User: A phenylalanine ends one helix of this target, a RusA family crossover junction endodeoxyribonuclease from Brevibacterium, just before a glycine-rich loop. How does an antibody Fv fit around it?

The target is: MSGCGRMSEWLIDLFIPGTPRAQGSMKHVGRGRMIHEPKLVEWRNWMIESLQAWVRAHFGGWEPLDEPVEVAASFWLPRPANPRLEHAATGLDVDKLQRAAGDALEKSGVLKNDARIVRWINPEKDWTHDFTGDGSIPGVRLKVRTRS

The starting Fv is: VH: QVQLQQSDAELVKPGASVKISCKASGYINKQNYMHWAKQKPEQGLEWIGYILLVKDKTKYNEKFKGKATLTADKSSSTAYMQLNSLTSEDSAVYFCKRSGLDHWGQGTTLTVSS VL: DIQMTQSPASLSVSVGETVTITCRASENIKIMLAWYQQKQGKSPQLLVYAAKILADGVPSRFSGSGSGTQYSLKINSLQSEDFGSYYCQHLSTTPPTFGGGTRLEIK

Computed backbone of the complex, before any changes:
Amino acid sequence: MSGCGRMSEWLIDLFIPGTPRAQGSMKHVGRGRMIHEPKLVEWRNWMIESLQAWVRAHFGGWEPLDEPVEVAASFWLPRPANPRLEHAATGLDVDKLQRAAGDALEKSGVLKNDARIVRWINPEKDWTHDFTGDGSIPGVRLKVRTRS
Amino acid sequence: QVQLQQSDAELVKPGASVKISCKASGYINKQNYMHWAKQKPEQGLEWIGYILLVKDKTKYNEKFKGKATLTADKSSSTAYMQLNSLTSEDSAVYFCKRSGLDHWGQGTTLTVSS
Amino acid sequence: DIQMTQSPASLSVSVGETVTITCRASENIKIMLAWYQQKQGKSPQLLVYAAKILADGVPSRFSGSGSGTQYSLKINSLQSEDFGSYYCQHLSTTPPTFGGGTRLEIK
């Protein structure tokens, strides 16, 4: 049965190295003014640039996705020397990490609007590890596909 | 697991035209761009242009406008590059590259000789 | 068009050595730079994009760096499978031009 129940191939599938930061950390700078944490802004800008470069390297041209999409995200956080919990269950909230990634997907022009994200597939965070592949260094594995 | 299969090497006379094919196996999506590049010995790589398979949208390097024409057949997932008014300067290996892959076709050698 | 000046044109080196290949763009390309490896008789394969991000499956002995107009690819502890040709390509504007290439040969 063509099209019905079929999952689309991943259009975007990249690892972005760097230390993930949670979006939602606003900082008062006086006179009622609020800004995002400088390290969040830096991380988000890096994701935007990385997405743009990845798309140009792999596609050459890109039409911002303006239809329902699904996003998978795996966040890898720097492992502390003596972690208090087996998994990265302290510190940054996974939903706030997702918020930063969604904003980057919109601002990069990969998506027309982050409201097009209708499903997050298995979003997770964990400590980096000593093996090869994703999670050998801090970063995020982002994948995007259309729902249709 | 997606593969790009290009047509066989061509030996042609000056002034002729040739049409090189690049067939993609696997899924075609709305962002499926097919790029073409030329490689001559000792002259390196030159980008020719791309075609977006589902919309017939093309973009060309100005150097190749008039020389190359990019087309596609969506039903067979095949991109084509026609090269016109061939001269010895067109003798090269031509590669296709599908978007969304870190993968190029195997190359098609074109020899233009009198 | 943006010109990419790649150097050196060729290198003769031994396994285990460290090599650096450079590319200079004629104007600012804002990290929109890719590196490719091409083994003899084969098609190019992506190594690095965004100047410094390794493509999937590329060994960590490869690293990219640079910004603005100056970019480098470094190969630490060169392995026998690393011999071949290397190309940079800018992805800033159309046409996305390539550097002239670097042929890396065993000494």

Expert: The heavy chain meets that residue, F59, and the loop through E63, while the light chain lies along the helix from W46 to H58. H: and L: mark antibody residues, numbered sequentially along each chain; target residues have no prefix. Every structure and outcome here is a computer prediction, with no laboratory measurement behind it.

User: H:K97 in CDR-H3 hydrogen-bonds to the backbone of A57. What does H:K97P do?

Expert: The modelled interface improves, and this mutant becomes the parent sequence. Proline makes no lasting target contact, so contacts don't explain the gain. It may stiffen the base of the loop.

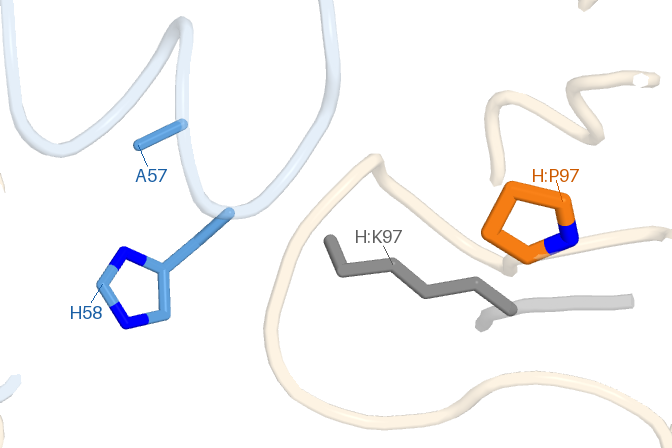
H:K97P near A57 and H58, with the old side chain gray, the new one orange and target residues blue. These views use one predicted model apiece and draw its polar contacts as dashes; only those that persist from model to model count as bonds in the text.

User: H:H35 bonds to the F59 backbone and touches G60, L:I31 rests on E49, and L:A50 grazes W46 and A53. What about H:H35Y, L:I31V and L:A50L together?

Expert: The modelled interface deteriorates sharply, and the Fv can no longer be placed reliably. Tyrosine and leucine both add bulk close to the target and may crowd it, though no single change can be blamed.

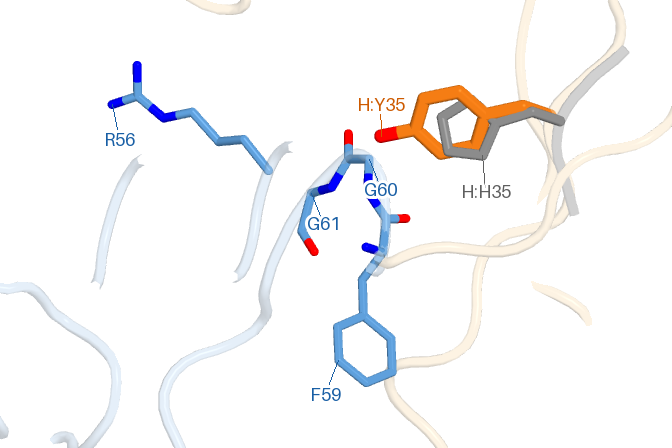
H:H35Y overlaid on the parent's pose, with R56, F59, G60 and G61.

User: H:L101 in CDR-H3 lies against A57. How does H:L101Y fare?

Expert: This change alone makes the modelled interface deteriorate badly, leaving no dependable pose. The space beside the helix end is probably too tight for an aromatic ring.

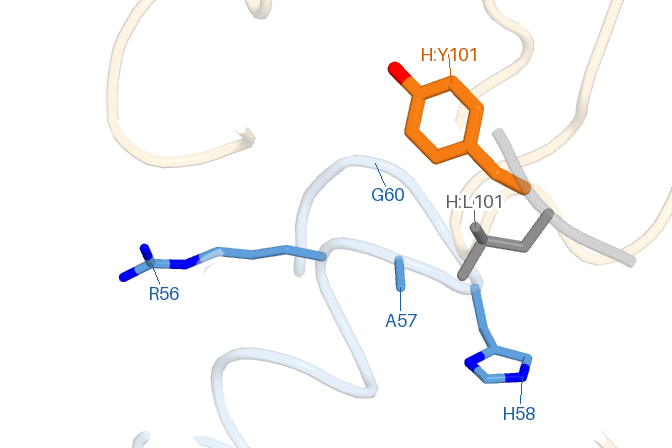
H:L101Y overlaid on the parent's pose, with R56, A57, H58 and G60.

User: L:I31 touches E49, L:M32 spans E49, Q52, A53 and R56, and L:K52 leans on W46. What follows from L:I31V, L:M32Q and L:K52V?

Expert: The modelled interface deteriorates severely, and the docking becomes uncertain. Glutamine may suit the helix face less than greasy methionine, and valine may be too short to reach W46, but these effects aren't separated.

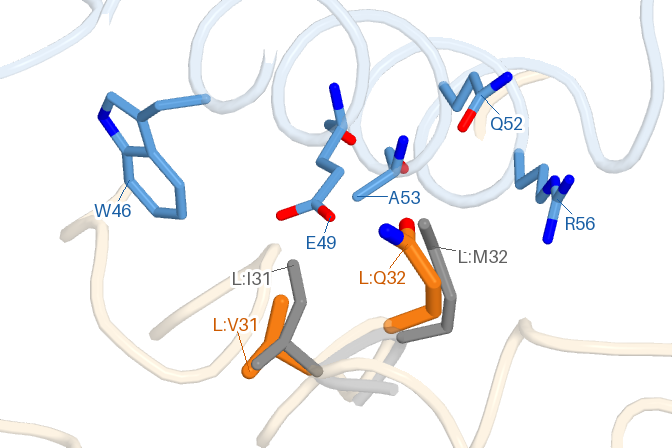
L:M32Q and L:I31V overlaid on the parent's pose, with W46, E49, Q52, A53 and R56.

User: Suppose H:Y27, which contacts E9, and H:L101, beside A57, change through H:Y27S and H:L101F?

Expert: The modelled interface deteriorates steeply, with no trustworthy placement. Phenylalanine may crowd A57 as tyrosine seems to, although losing the ring against E9 could also matter.

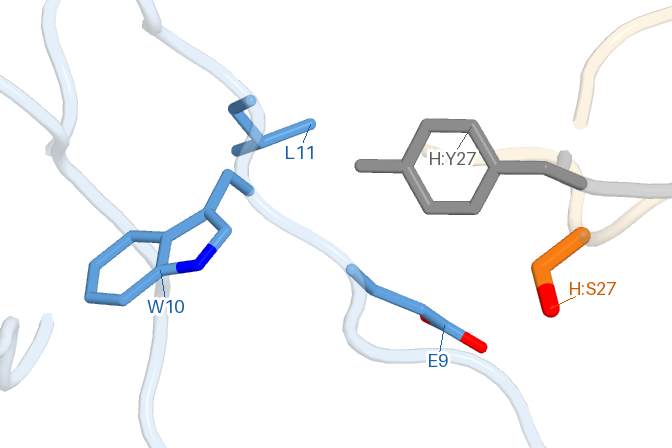
H:Y27S overlaid on the parent's pose, with E9, W10 and L11.

User: H:Y33 in CDR-H1 covers F59, G61 and W62 and hydrogen-bonds to E63. What happens with H:Y33N?

Expert: The modelled interface deteriorates greatly, and no convincing complex forms. Asparagine can hydrogen-bond, but it likely lacks the reach and broad flat surface needed to cover this loop.

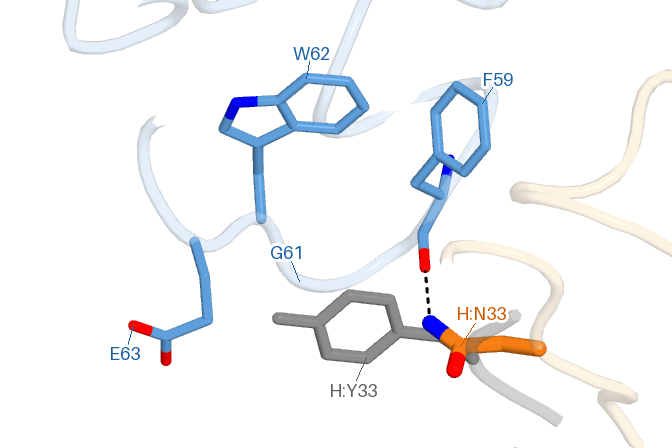
H:Y33N beside F59, G61, W62 and E63.

User: The framework residue L:Y49 sits against A53, W54 and H58. And L:Y49L?

Expert: Here the modelled interface deteriorates drastically, without a settled pose. Leucine keeps the hydrophobic character, which suggests that tyrosine's shape or hydroxyl is what suits this patch.

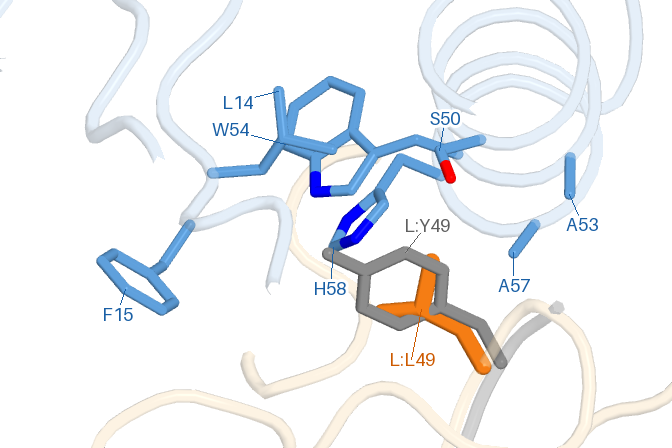
L:Y49L among L14, F15, S50, A53, W54, A57 and H58.

User: H:S99 bonds to the A57 backbone and touches H58 and F59, H:L101 meets A57, and L:I31 meets E49. What comes of H:S99G, H:L101S and L:I31V?

Expert: The modelled interface improves greatly, and all three changes enter the parent sequence. H:G99 only skims the helix end, while H:S101 makes a backbone-to-backbone hydrogen bond with A57 and nestles against A57 and H58. L:V31 touches W46 and E49. Elsewhere, H:Y33 reaches G60 and L:S92 bonds to R56, though L:M32 leaves R56 and L:D56 loses its salt bridge to R141.

Smaller side chains plausibly let the CDR-H3 backbone come closer, but the credit belongs to the set.

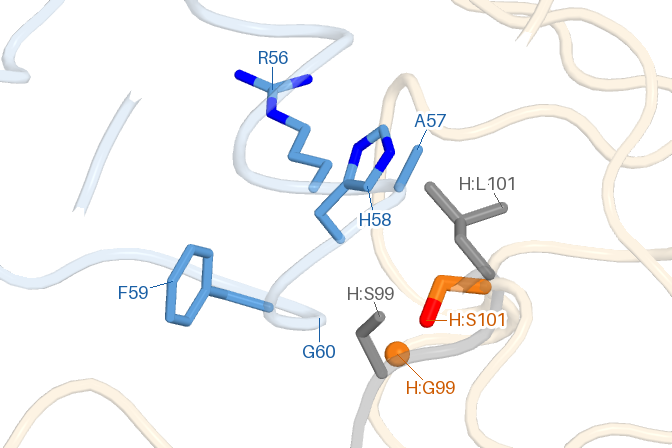
H:S99G and H:L101S beside R56, A57, H58, F59 and G60.

User: H:N29 brushes L11, and H:Y33 now spans F59 through W62 while bonding to E63. What of H:N29F with H:Y33Q?

Expert: The modelled interface deteriorates heavily, and the Fv's position is unresolved. Losing the H:Y33 ring is the likely cause, given the asparagine mutant, though H:F29 may contribute.

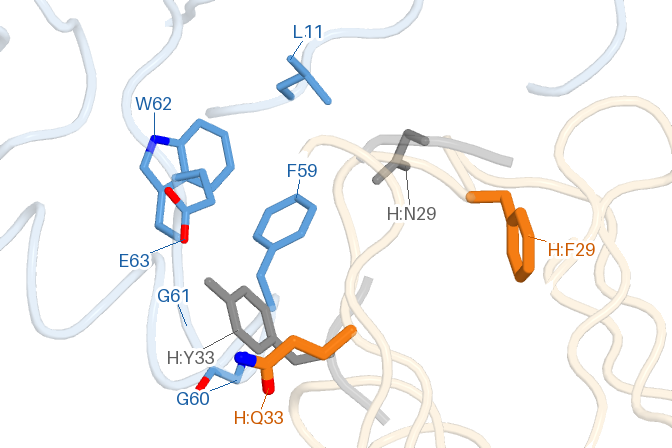
H:Y33Q and H:N29F with L11 and the stretch from F59 to E63.

User: H:L52 in CDR-H2 rests against E63, and H:S101 holds A57 and H58. How do H:L52E and H:S101L turn out?

Expert: The modelled interface deteriorates by a wide margin. H:E52 finds no stable contact, and H:L101 keeps the backbone bond but loses the snug fit. H:Y33 lets go of W62 and E63, and H:Q31 loses its packing against E63. A backbone bond from H:G100 to H58 and the restored R141 salt bridge don't compensate. Repulsion between H:E52 and E63 is plausible, as is crowding by leucine.

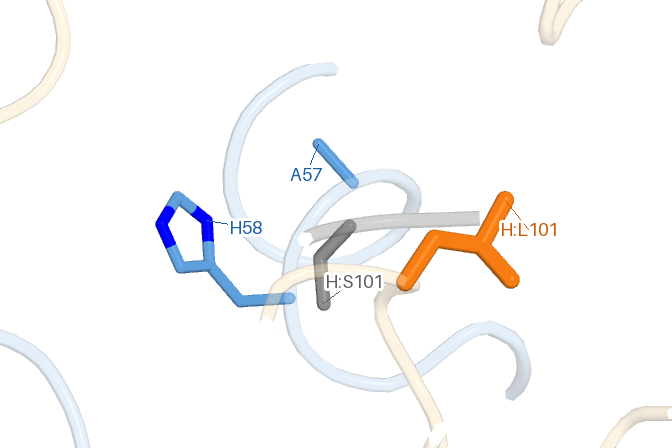
H:S101L beside A57 and H58.

User: Take H:N29T, H:Y33G and L:I53T. The old residues touch L11, the F59 to E63 stretch, and P17 and W46, respectively.

Expert: The modelled interface deteriorates dramatically, leaving no credible arrangement. Glycine strips away the whole H:Y33 side chain, probably reason enough, and threonine may also weaken the nonpolar contact with P17 and W46.

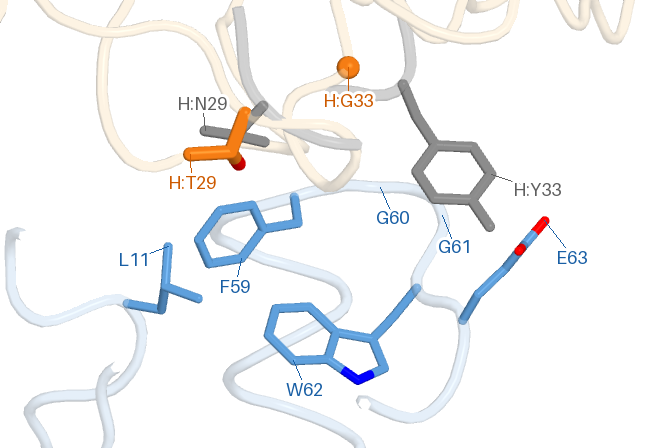
H:Y33G and H:N29T with L11 and the stretch from F59 to E63.

User: L:A55 has no regular target contact, and L:S92 in CDR-L3 makes a backbone hydrogen bond to R56. What do L:A55V and L:S92D bring?

Expert: The modelled interface improves, so both join the parent sequence. L:V55 still stays off the target, and L:D92 only grazes R56. H:H35 shifts its bond from the G60 backbone to that of F59, H:Y33 leaves G60, L:L46 meets A57, and L:Y49 reaches L14. A small repositioning or aspartate's charge near R56 might help, but the changed residues' contacts don't explain the result.

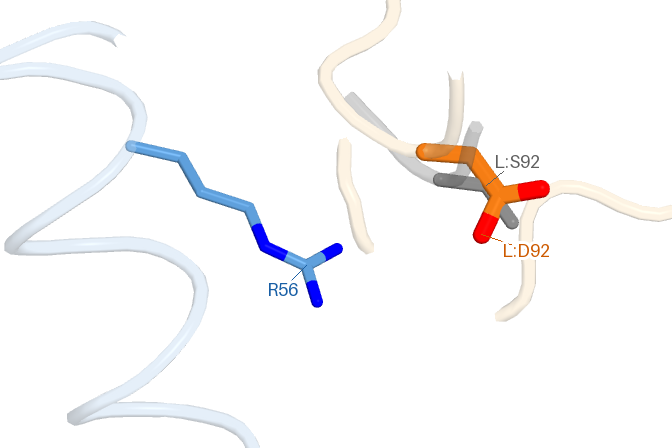
L:S92D beside R56.

User: H:N29 contacts L11, H:Y50 skims G60, and L:I53 lies on P17, W46 and S50. What about H:N29T, H:Y50F and L:I53V?

Expert: The modelled interface deteriorates. H:T29 keeps L11, but H:F50 loses touch with the target and L:V53 no longer reaches S50. H:Y33 and H:H35 slide from F59 toward G60, and H:Y33 loses its bond to the W62 backbone. Trimming a hydroxyl and a methyl group may loosen the fit, though neither is tested alone.

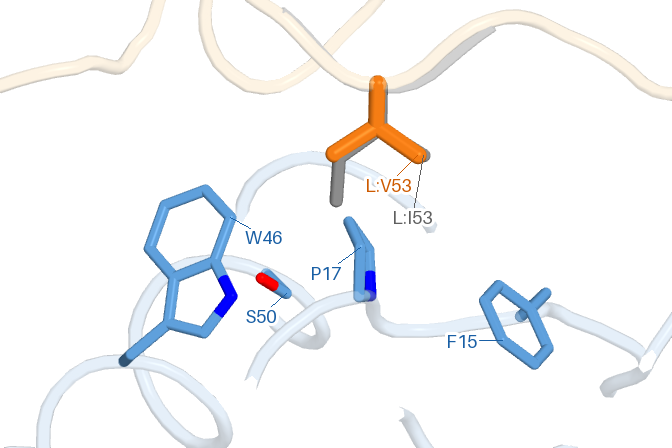
L:I53V with F15, P17, W46 and S50.

User: H:G99 lightly touches A57, H58 and F59, while H:D102 has no persistent contact. How does the mutant with H:G99I and H:D102R compare?

Expert: Its modelled interface deteriorates. H:I99 presses against F59, and H:R102 stays clear of the target. H:H35 again trades F59 for G60, and H:Y33 loses its W62 backbone bond. The added bulk may displace the target's loop, or the charge reversal may disturb CDR-H3.

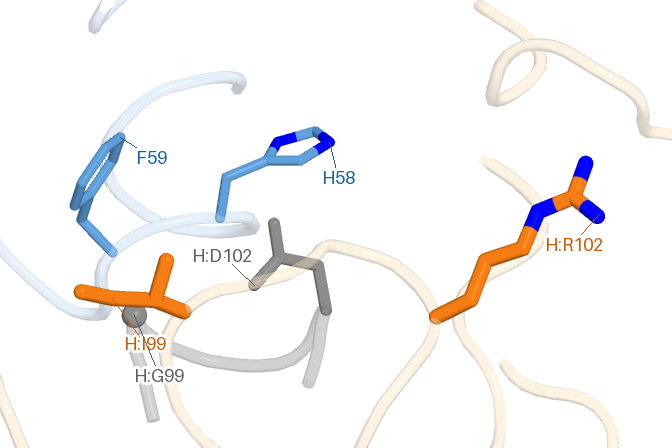
H:G99I and H:D102R near H58 and F59.

User: L:L91 in CDR-L3 lies against R56 and A57, with a backbone bond to R56. What does L:L91Q do?

Expert: The modelled interface deteriorates, although glutamine keeps those contacts. L:Y49 takes over from L:L46 against A57. A polar amide probably suits the methyl of A57 and the aliphatic stem of R56 less well than leucine.

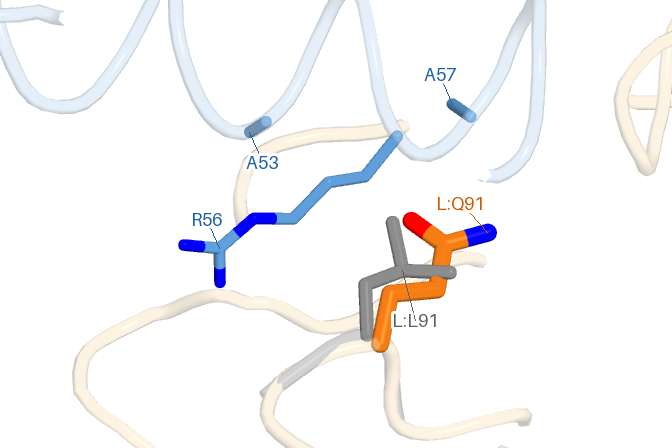
L:L91Q beside A53, R56 and A57.

User: Which design comes out best, and what does this target want?

Expert: The best carries H:K97P, H:S99G, H:L101S, L:I31V, L:A55V and L:S92D. Its modelled interface improves greatly over the start and is predicted with confidence.

Its sequence is: VH: QVQLQQSDAELVKPGASVKISCKASGYINKQNYMHWAKQKPEQGLEWIGYILLVKDKTKYNEKFKGKATLTADKSSSTAYMQLNSLTSEDSAVYFCPRGGSDHWGQGTTLTVSS VL: DIQMTQSPASLSVSVGETVTITCRASENIKVMLAWYQQKQGKSPQLLVYAAKILVDGVPSRFSGSGSGTQYSLKINSLQSEDFGSYYCQHLDTTPPTFGGGTRLEIK

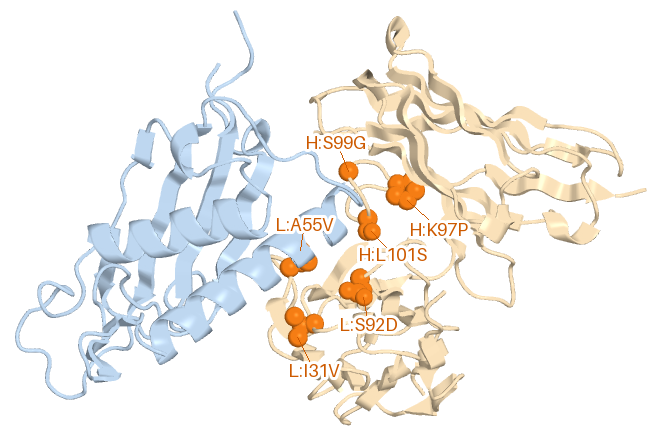
The whole final complex, with the target pale blue, the binder pale orange and side chains that differ from the start as orange spheres.

The predictions favor two tyrosines, H:Y33 across the F59 to E63 stretch and L:Y49 against W54 and H58, along with nonpolar L:L91 beside R56 and A57. Each loses ground when replaced alone. They also favor proline at H:97 and, on evidence from combined changes, small residues at H:99 and H:101, where the backbone can meet the helix end.

With less direct support, they favor keeping H:H35 at the F59 backbone, hydrophobic L:M32 and L:I53 along the helix, and lysines H:K30, H:K55 and H:K57 facing E67 and E63. They weigh against aromatic bulk at H:101, replacing either key tyrosine, an amide at L:91 and, more tentatively, a negative charge beside E63.